# Mutations in a minibinder against an ATP-dependent DNA ligase

The target was an ATP-dependent DNA ligase, or possibly a single domain of it. The site combined β-strands bearing hydrophobic side chains with neighboring loops rich in lysine. All structures and binding outcomes here were predicted computationally, and none was measured.

Target sequence: MLEEYEKKRDFAKTSEPPAGGSIKNSDKPVFVVQRHDASHLHYDFRLEIDGVLKSWAVPKQPPKKAGIKRLAIQTEDHPLEYADFEGEIPEGEYGAGKVEIWDKGTFELRKREEKEIVVTLEGGELKGDYVLIRTKYGTEGKGWLFFKKAD

Starting binder, 64 residues: QSIIEKALEAVWISLREKYVKNGGGDPNETVEEFVKEILDDLKDYKKIFGIDDDTLLFLFFFAQ

The predicted pose of the binder on its target:
């Protein structure tokens, strides 16, 4: 559901896409990592699940090798069109700063549970098995541990 | 030891088995090494969101 995405934005002021009938242009689900050069640099990791981009803010570059873990905050779902978004969000708007694609590709969903997601990423930078583990008991927590699975 | 550090230790204790089972890292990683790594991420989040420690704990560990 994209209500929170639309609530936070003024589409008269941002070039971000409004929610709408995005059409899948590949048989495989897509992932994207966007580098967000705002007041503090961070990355947004997004996975196409249930017809939307499930999204996490990541405070540092996603790991390219095992042994590194990131604390990721789940944010609002994004429309599928956002996977191709690059641009500048104006000062004063939610998420102001420059957004550019750092990595993009497809993935296979290996496991999806309330507290654990396992995917195989096929990107330019990120390749192999990746895991998201929820850090809180219950359904309301937004904190996840994000890491690459060792071979 | 701060309140955040104690919360992170509890997080590690509760997640260690799943993290290691999923091949996430060195099975000999100490709780201190985990806490140090995640504290560095939390420092970045305080800057990204402009929020204090209590709000950060709520977002990551105690959300409604």
């Amino acid at each position: 559901m994209l209500e929170e995405y639309e609530k936070k934005r003024d589409f008269a002021k941002t070039s971000e896409p409004p929610a709408g009938g995005s059409i899948k242009n590949s048989d495989k689900p897509v992932f994207v990592v966007q580098r967000h050069d705002a007041s503090h640099l961070h990355y947004d990791f997004r996975l196409e699940i249930d017809g939307v981009l499930k999204s996490w803010a990541v405070p540092k570059q996603p790991p390219k090798k095992a042994g590194i873990k990131r604390l990721a905050i789940q944010t609002e779902d994004h429309p599928l069109e956002y996977a191709d978004f690059e641009g500048e969000i104006p000062e004063g708007e939610y998420g102001a700063g420059k957004v550019e694609i750092w990595d993009k590709g497809t993935f296979e969903l290996r496991k999806r549970e309330e507290k654990e997601i396992v995917v195989t990423l096929e990107g330019g930078e990120l390749k192999g098995d990746y895991v998201l583990i929820r850090t809180k008991y219950g359904t309301e927590g937004k904190g996840w541990l994000f890491f690459k699975k060792a071979d | 030891q701060s309140i955040i550090e104690k919360a992170l230790e509890a997080v590690w204790i509760s997640l260690r088995e799943k993290y290691v089972k999923n091949g996430g890292g060195d099975p000999n990683e100490t709780v201190e090494e985990f806490v140090k790594e995640i504290l560095d991420d939390l420092k970045d989040y305080k800057k990204i969101f402009g929020i204090d420690d209590d709000t950060l704990l709520f977002l990551f560990f105690f959300a409604q």

The binder had three helices, with helix 2 lying across target K60, K69 and L71. Each mutant was made from, and compared with, the reference: the best design up to that point, initially the starting binder. Mutations always refer to the binder, and target residues are identified as such.

## 1. G23M/A63G

G23M/A63G ranked higher and became the reference. In the loop after helix 1, G23 had offered only a backbone hydrogen bond to target A150. Methionine kept this bond and settled against target V131, I133, F147 and K149. Near the C-terminus, A63 had rested on target E140, which glycine only grazed. Covering the hydrophobic patch plausibly explained the gain, although neither mutation was tested alone.

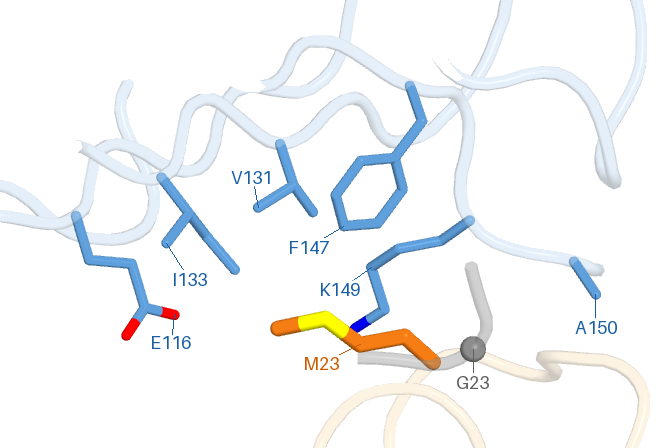
G23M beside target V131, I133, F147 and A150, with the old side chain gray, the new one orange and target residues blue. In every panel, a dashed line is a polar contact in that particular model; only those that persist from model to model count as bonds in the text.

## 2. Y19Q

With Y19Q, computed binding fell sharply. The helix 1 tyrosine had lain against target K69 and F147, and the mutant could not be placed reliably. Glutamine probably lacked the broad ring surface suited to a phenylalanine and a lysine's aliphatic stem.

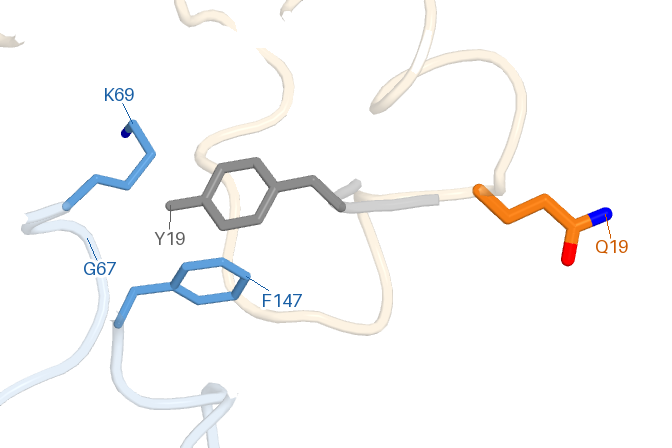
Y19Q overlaid on the earlier design's pose, near target K69 and F147.

## 3. E29L

E29L was predicted to be very harmful. E29, in the loop before helix 2, had formed a salt bridge with target K69. Leucine cannot pair with that charge, which may explain why no dependable binding mode emerged.

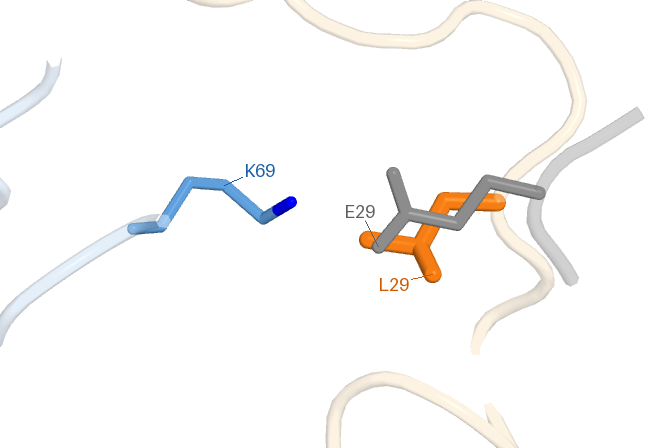
E29L overlaid on the earlier design's pose, near target K69.

## 4. D40S

The modelled interface improved with D40S, which was carried forward. On helix 2, serine replaced a salt bridge to target K60 with a hydrogen bond, while the binder backbone kept its own bond to that lysine. Because binder D41 and D44 already paired with it, a third carboxylate may have been superfluous.

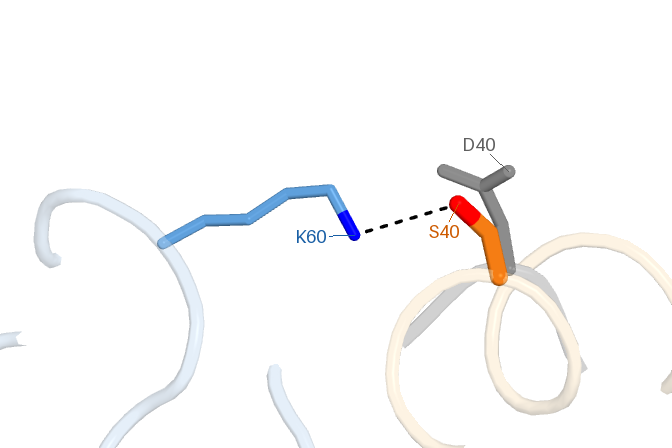
D40S beside target K60.

## 5. Y19H/D41G

Y19H/D41G ranked far lower. Y19 had contacted target F147 and hydrogen-bonded to target K69. D41, on helix 2, had touched target P59, R70 and L71, forming a salt bridge to target K60 and a hydrogen bond to the target L71 backbone. The mutant's position was uncertain. Glycine removes those side-chain bonds and favors helices poorly, but the smaller histidine ring could also have contributed.

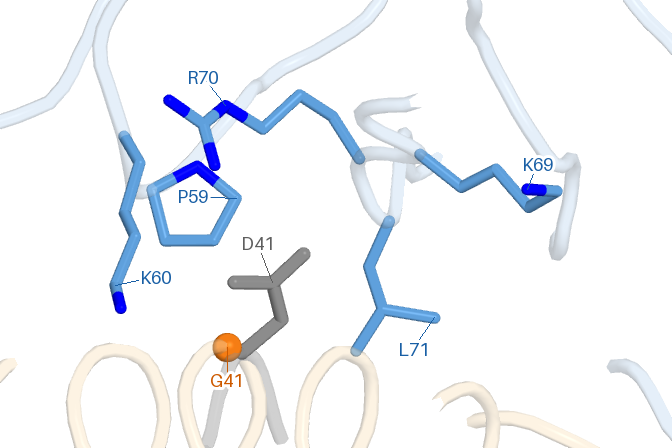
D41G among target P59, K60, R70 and L71.

## 6. Y19Q/Y45L/F60L

The Y19Q/Y45L/F60L mutant was predicted to bind more weakly. Q19 made no lasting target contact. On helix 2, L45 stayed against target P59, L71 and I73 but lost tyrosine's hydrogen bonds to the target backbone. On helix 3, L60 preserved phenylalanine's contacts and added a backbone bond to target G143. The decline was milder than with Y19Q alone, suggesting that the leucines, or the intervening D40S, partly compensated.

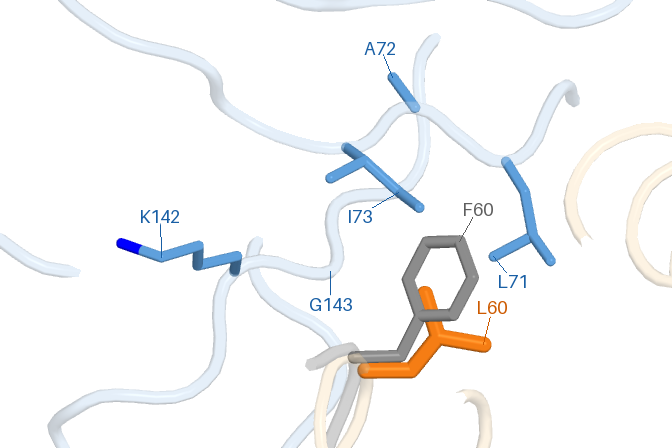
F60L near target L71, I73 and G143.

## 7. E37A

Computed binding dropped steeply with E37A, leaving no trustworthy pose. From helix 2, E37 had lain along target K69, pairing with its charge and hydrogen-bonding to its backbone. Alanine can make neither bond, so an anchor was probably lost.

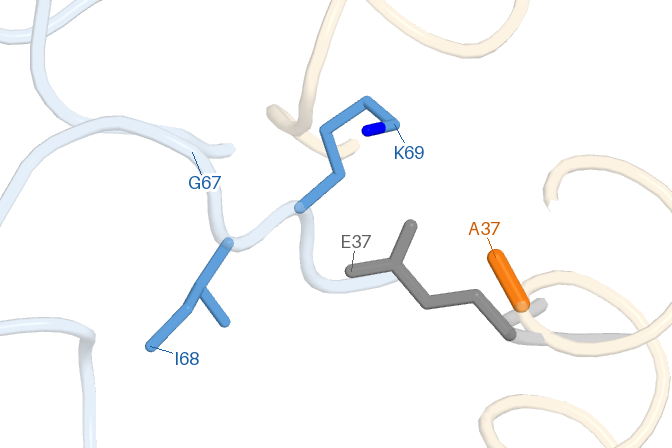
E37A overlaid on the earlier design's pose, near target G67, I68 and K69.

## 8. D41Q

D41Q ranked lower. Glutamine hydrogen-bonded to the backbone of target K69 as well as L71, but gave up the salt bridge to target K60 and the contact with target P59. Binder K18 also lost its salt bridge to target E116. The extra hydrogen bond apparently did not replace the short, charged aspartate.

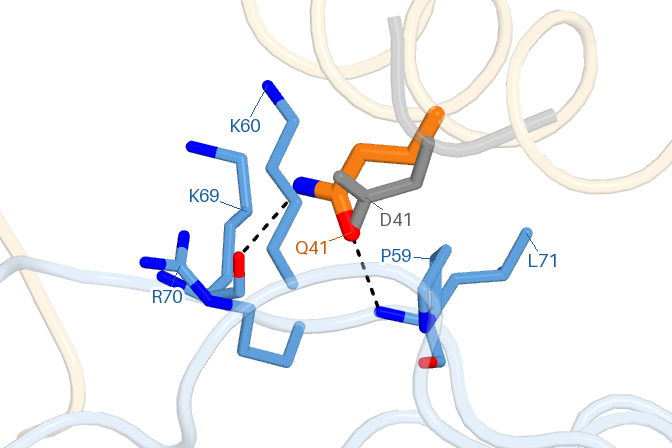
D41Q among target P59, K60, K69 and L71.

## 9. L15A

The modelled interface deteriorated severely with L15A. This helix 1 leucine had leaned on target I133, and with alanine the binder's placement became unreliable. The shorter side chain may have left a gap at the interface or loosened the binder's own core.

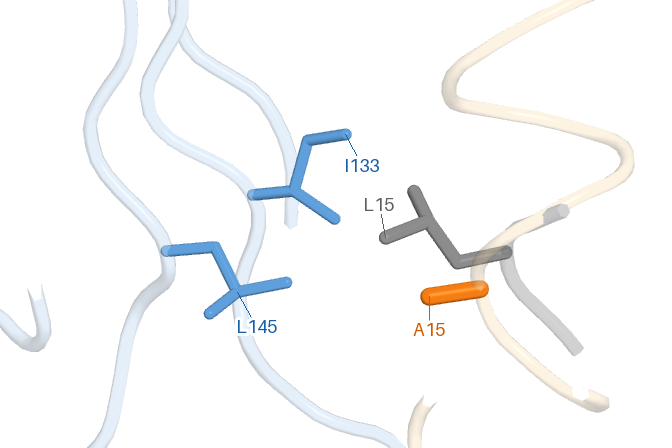
L15A near target I133 and L145.

## 10. A10R/N22E/Y45L

A10R/N22E/Y45L was predicted to bind more tightly and became the reference. On helix 1, position 10 lost its contact with target Y137, and E22, like asparagine, only brushed target K149. L45 retained hydrophobic contact with target P59, L71 and I73, while tyrosine's hydrogen bonds to the backbone of target A57, L71 and I73 disappeared. Those bonds were evidently dispensable here, but the contacts did not explain the gain, and no single mutation could be credited.

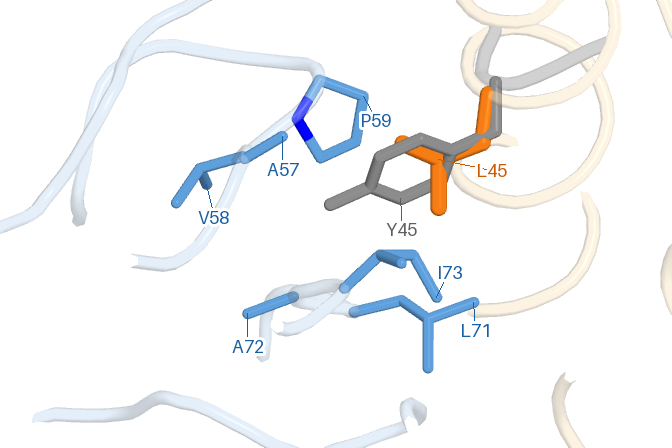
Y45L among target A57, P59, L71 and I73.

## 11. E29D

E29D ranked much lower. Aspartate retained the salt bridge to target K69, while elsewhere binder I38 lost contact with target L145 and binder K18 gained contact with target I133. The contacts gave no clear explanation. Taken with E29L, the result suggested that both charge and reach mattered.

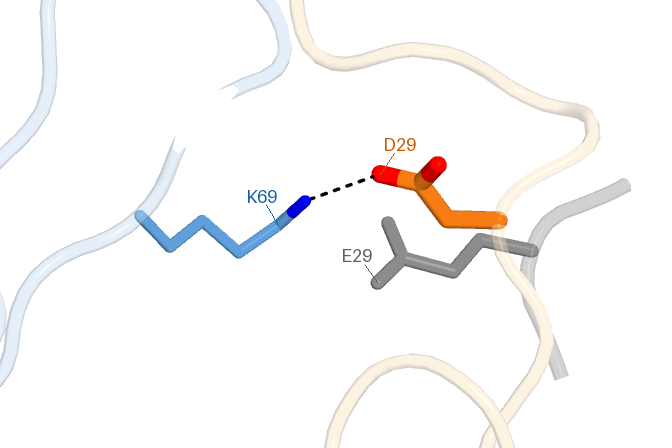
E29D beside target K69.

## 12. V11I/E37H/D41T

For V11I/E37H/D41T, computed binding went down greatly, and the complex could not be modelled with confidence. V11, on helix 1, had touched target T135, while E37 and D41 had paired with target K69 and K60, respectively. Losing both carboxylates was a likely cause, though the bulkier isoleucine was not assessed separately.

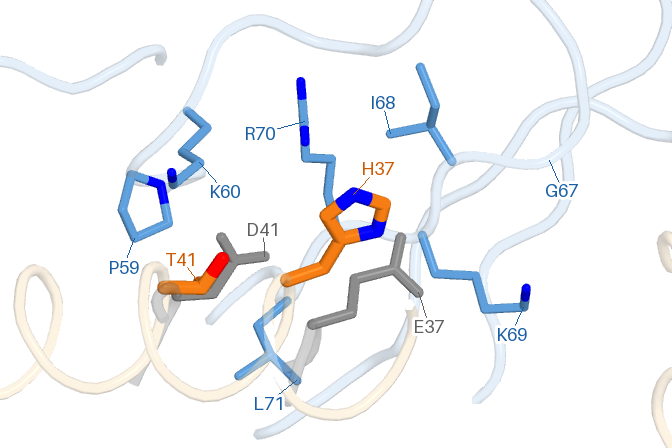
E37H and D41T near target K60, K69 and L71.

## 13. L45K

L45K was predicted to be strongly harmful, and no convincing arrangement was found. Leucine had nestled against target P59, L71 and I73. This surface had accommodated both tyrosine and leucine, and probably disfavored a buried positive charge.

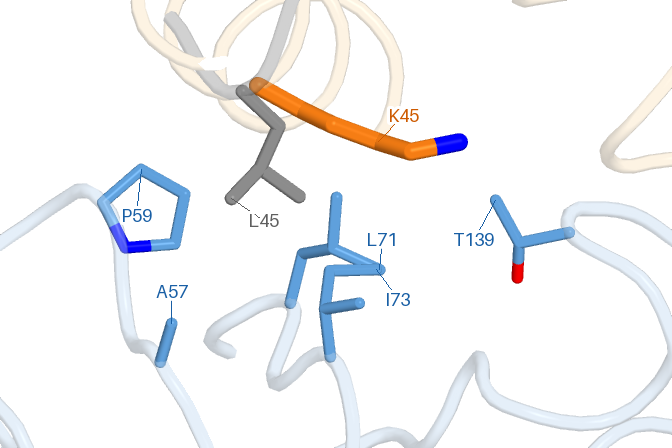
L45K near target P59, L71 and I73.

## 14. V11A/I38L/I48A

V11A/I38L/I48A was predicted to bind far more weakly. A11 no longer held contact with target T135. On helix 2, L38 kept isoleucine's partners, target K69, L71 and L145, whereas A48 only skimmed target H40 and H42, where isoleucine had pressed against target H42 and P59. Binder L15 and F34 also lost hydrophobic contacts. The two truncations seemed the likelier cause, but the altered branching at position 38 could not be excluded.

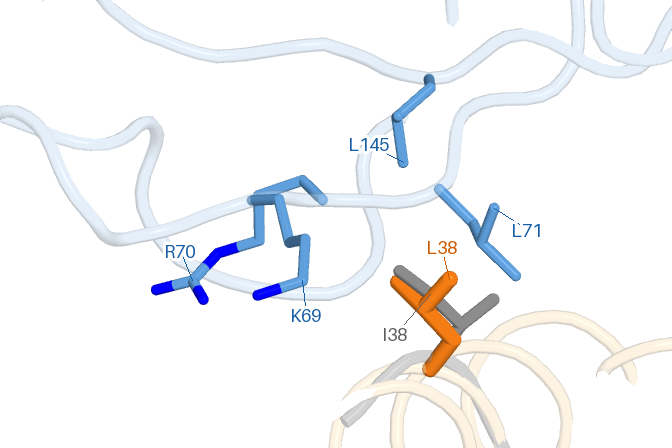
I38L beside target K69, L71 and L145.

## 15. D44E

D44E left computed binding essentially unchanged, and the reference was retained. The longer helix 2 side chain made only glancing contact with target P59 and K60, losing aspartate's salt bridge to that lysine. The backbone bond from binder S40 to the same lysine also disappeared. Both interactions therefore appeared secondary.

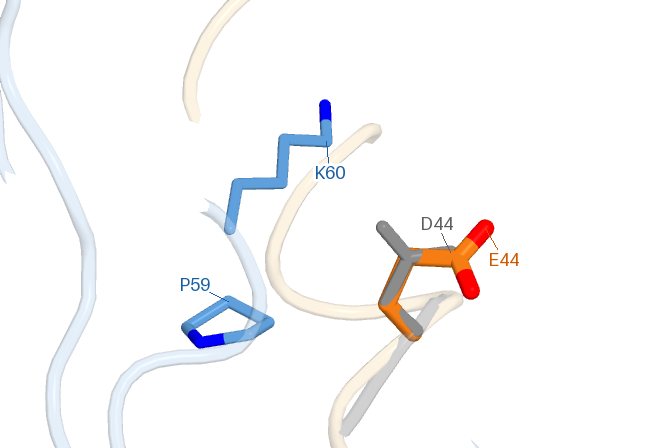
D44E near target P59 and K60.

## 16. D41H

The modelled interface deteriorated badly with D41H, and the binder had no well-defined position. Aspartate had linked the target K60 side chain and L71 backbone. A bulkier, largely neutral ring probably could not do both, consistent with the decline seen for glutamine.

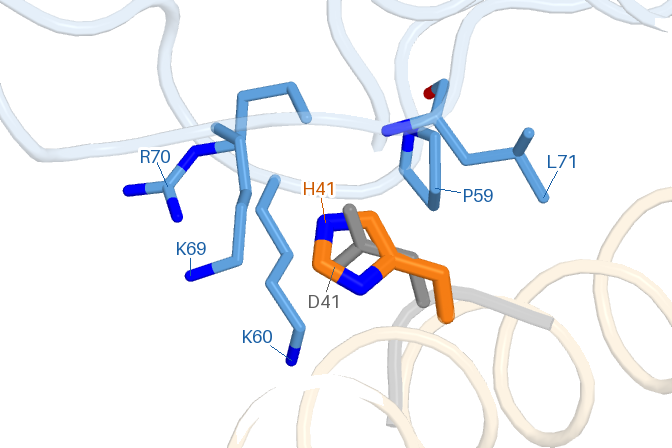
D41H near target P59, K60, R70 and L71.

## 17. F60L

F60L was predicted to be helpful and was adopted as the reference. In the preceding reference, phenylalanine had contacted only target I73. Leucine reached target L71, I73 and G143, and its backbone hydrogen-bonded to that of target K142 and G143. Binder L59 also gained contact with target I73. The smaller side chain may have let helix 3 sit closer to the target.

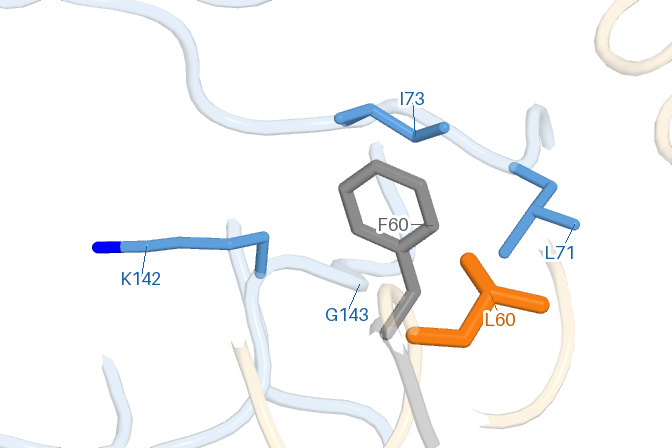
F60L among target L71, I73, K142 and G143.

## 18. S14N/V31R/D41Q

S14N/V31R/D41Q ranked far below the reference. Position 14 on helix 1 and position 31 on helix 2 had no persistent target contact before or after. Q41 again exchanged the salt bridge to target K60 for a hydrogen bond to the target K69 backbone. Binder E37 lost its bond to that backbone, and binder M23 lost contact with target I133 and K149. D41Q probably contributed, as in mutant 8, although the other mutations may have disturbed the binder's fold.

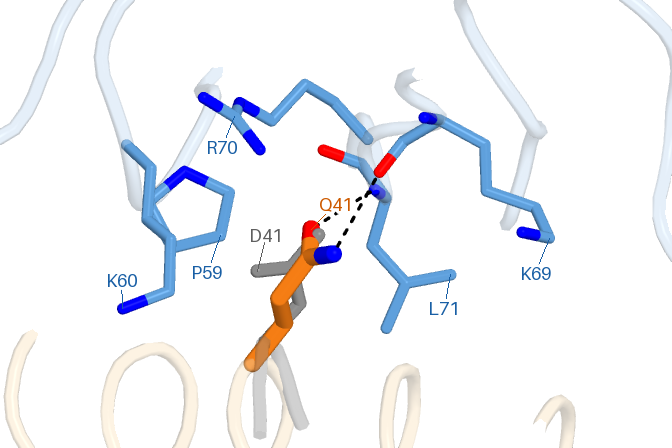
D41Q among target P59, K60, K69 and L71.

## Final design and preferences of the site

The best design was mutant 17, carrying A10R/N22E/G23M/D40S/Y45L/F60L/A63G. It ranked far higher than the starting binder, and its interface was predicted with confidence.

Final sequence: QSIIEKALERVWISLREKYVKEMGGDPNETVEEFVKEILSDLKDLKKIFGIDDDTLLFLLFFGQ

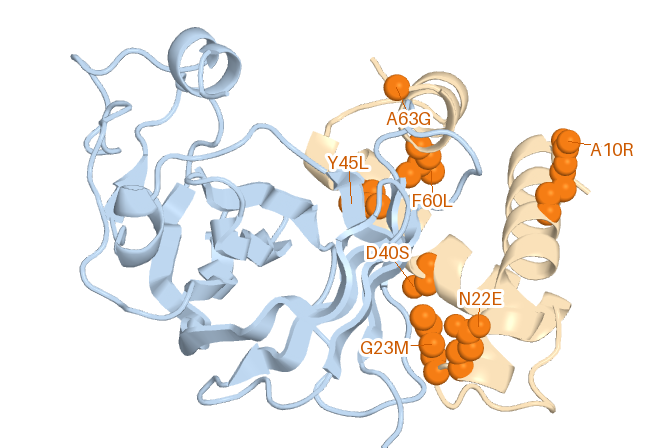
The final complex, with the target pale blue, the binder pale orange and side chains differing from the start as orange spheres.

The predictions favored precisely placed acids against the target's lysines: binder E29 and E37 for target K69, and binder D41 for target K60 and the L71 backbone. Binder positions 40 and 44 were more permissive, with serine preferred to aspartate at 40.

They also favored hydrophobic coverage of the strands. Binder L15, Y19 and M23 covered the patch around target I133 and F147, while binder L45 and L60 shared target L71 and I73. Binder V11, I38 and I48 extended the contact, although their individual contributions remained unresolved.

The predictions argued against neutralizing binder positions 29, 37 or 41, shortening E29 even with its charge intact, truncating L15, replacing the Y19 ring with glutamine, or placing lysine at position 45.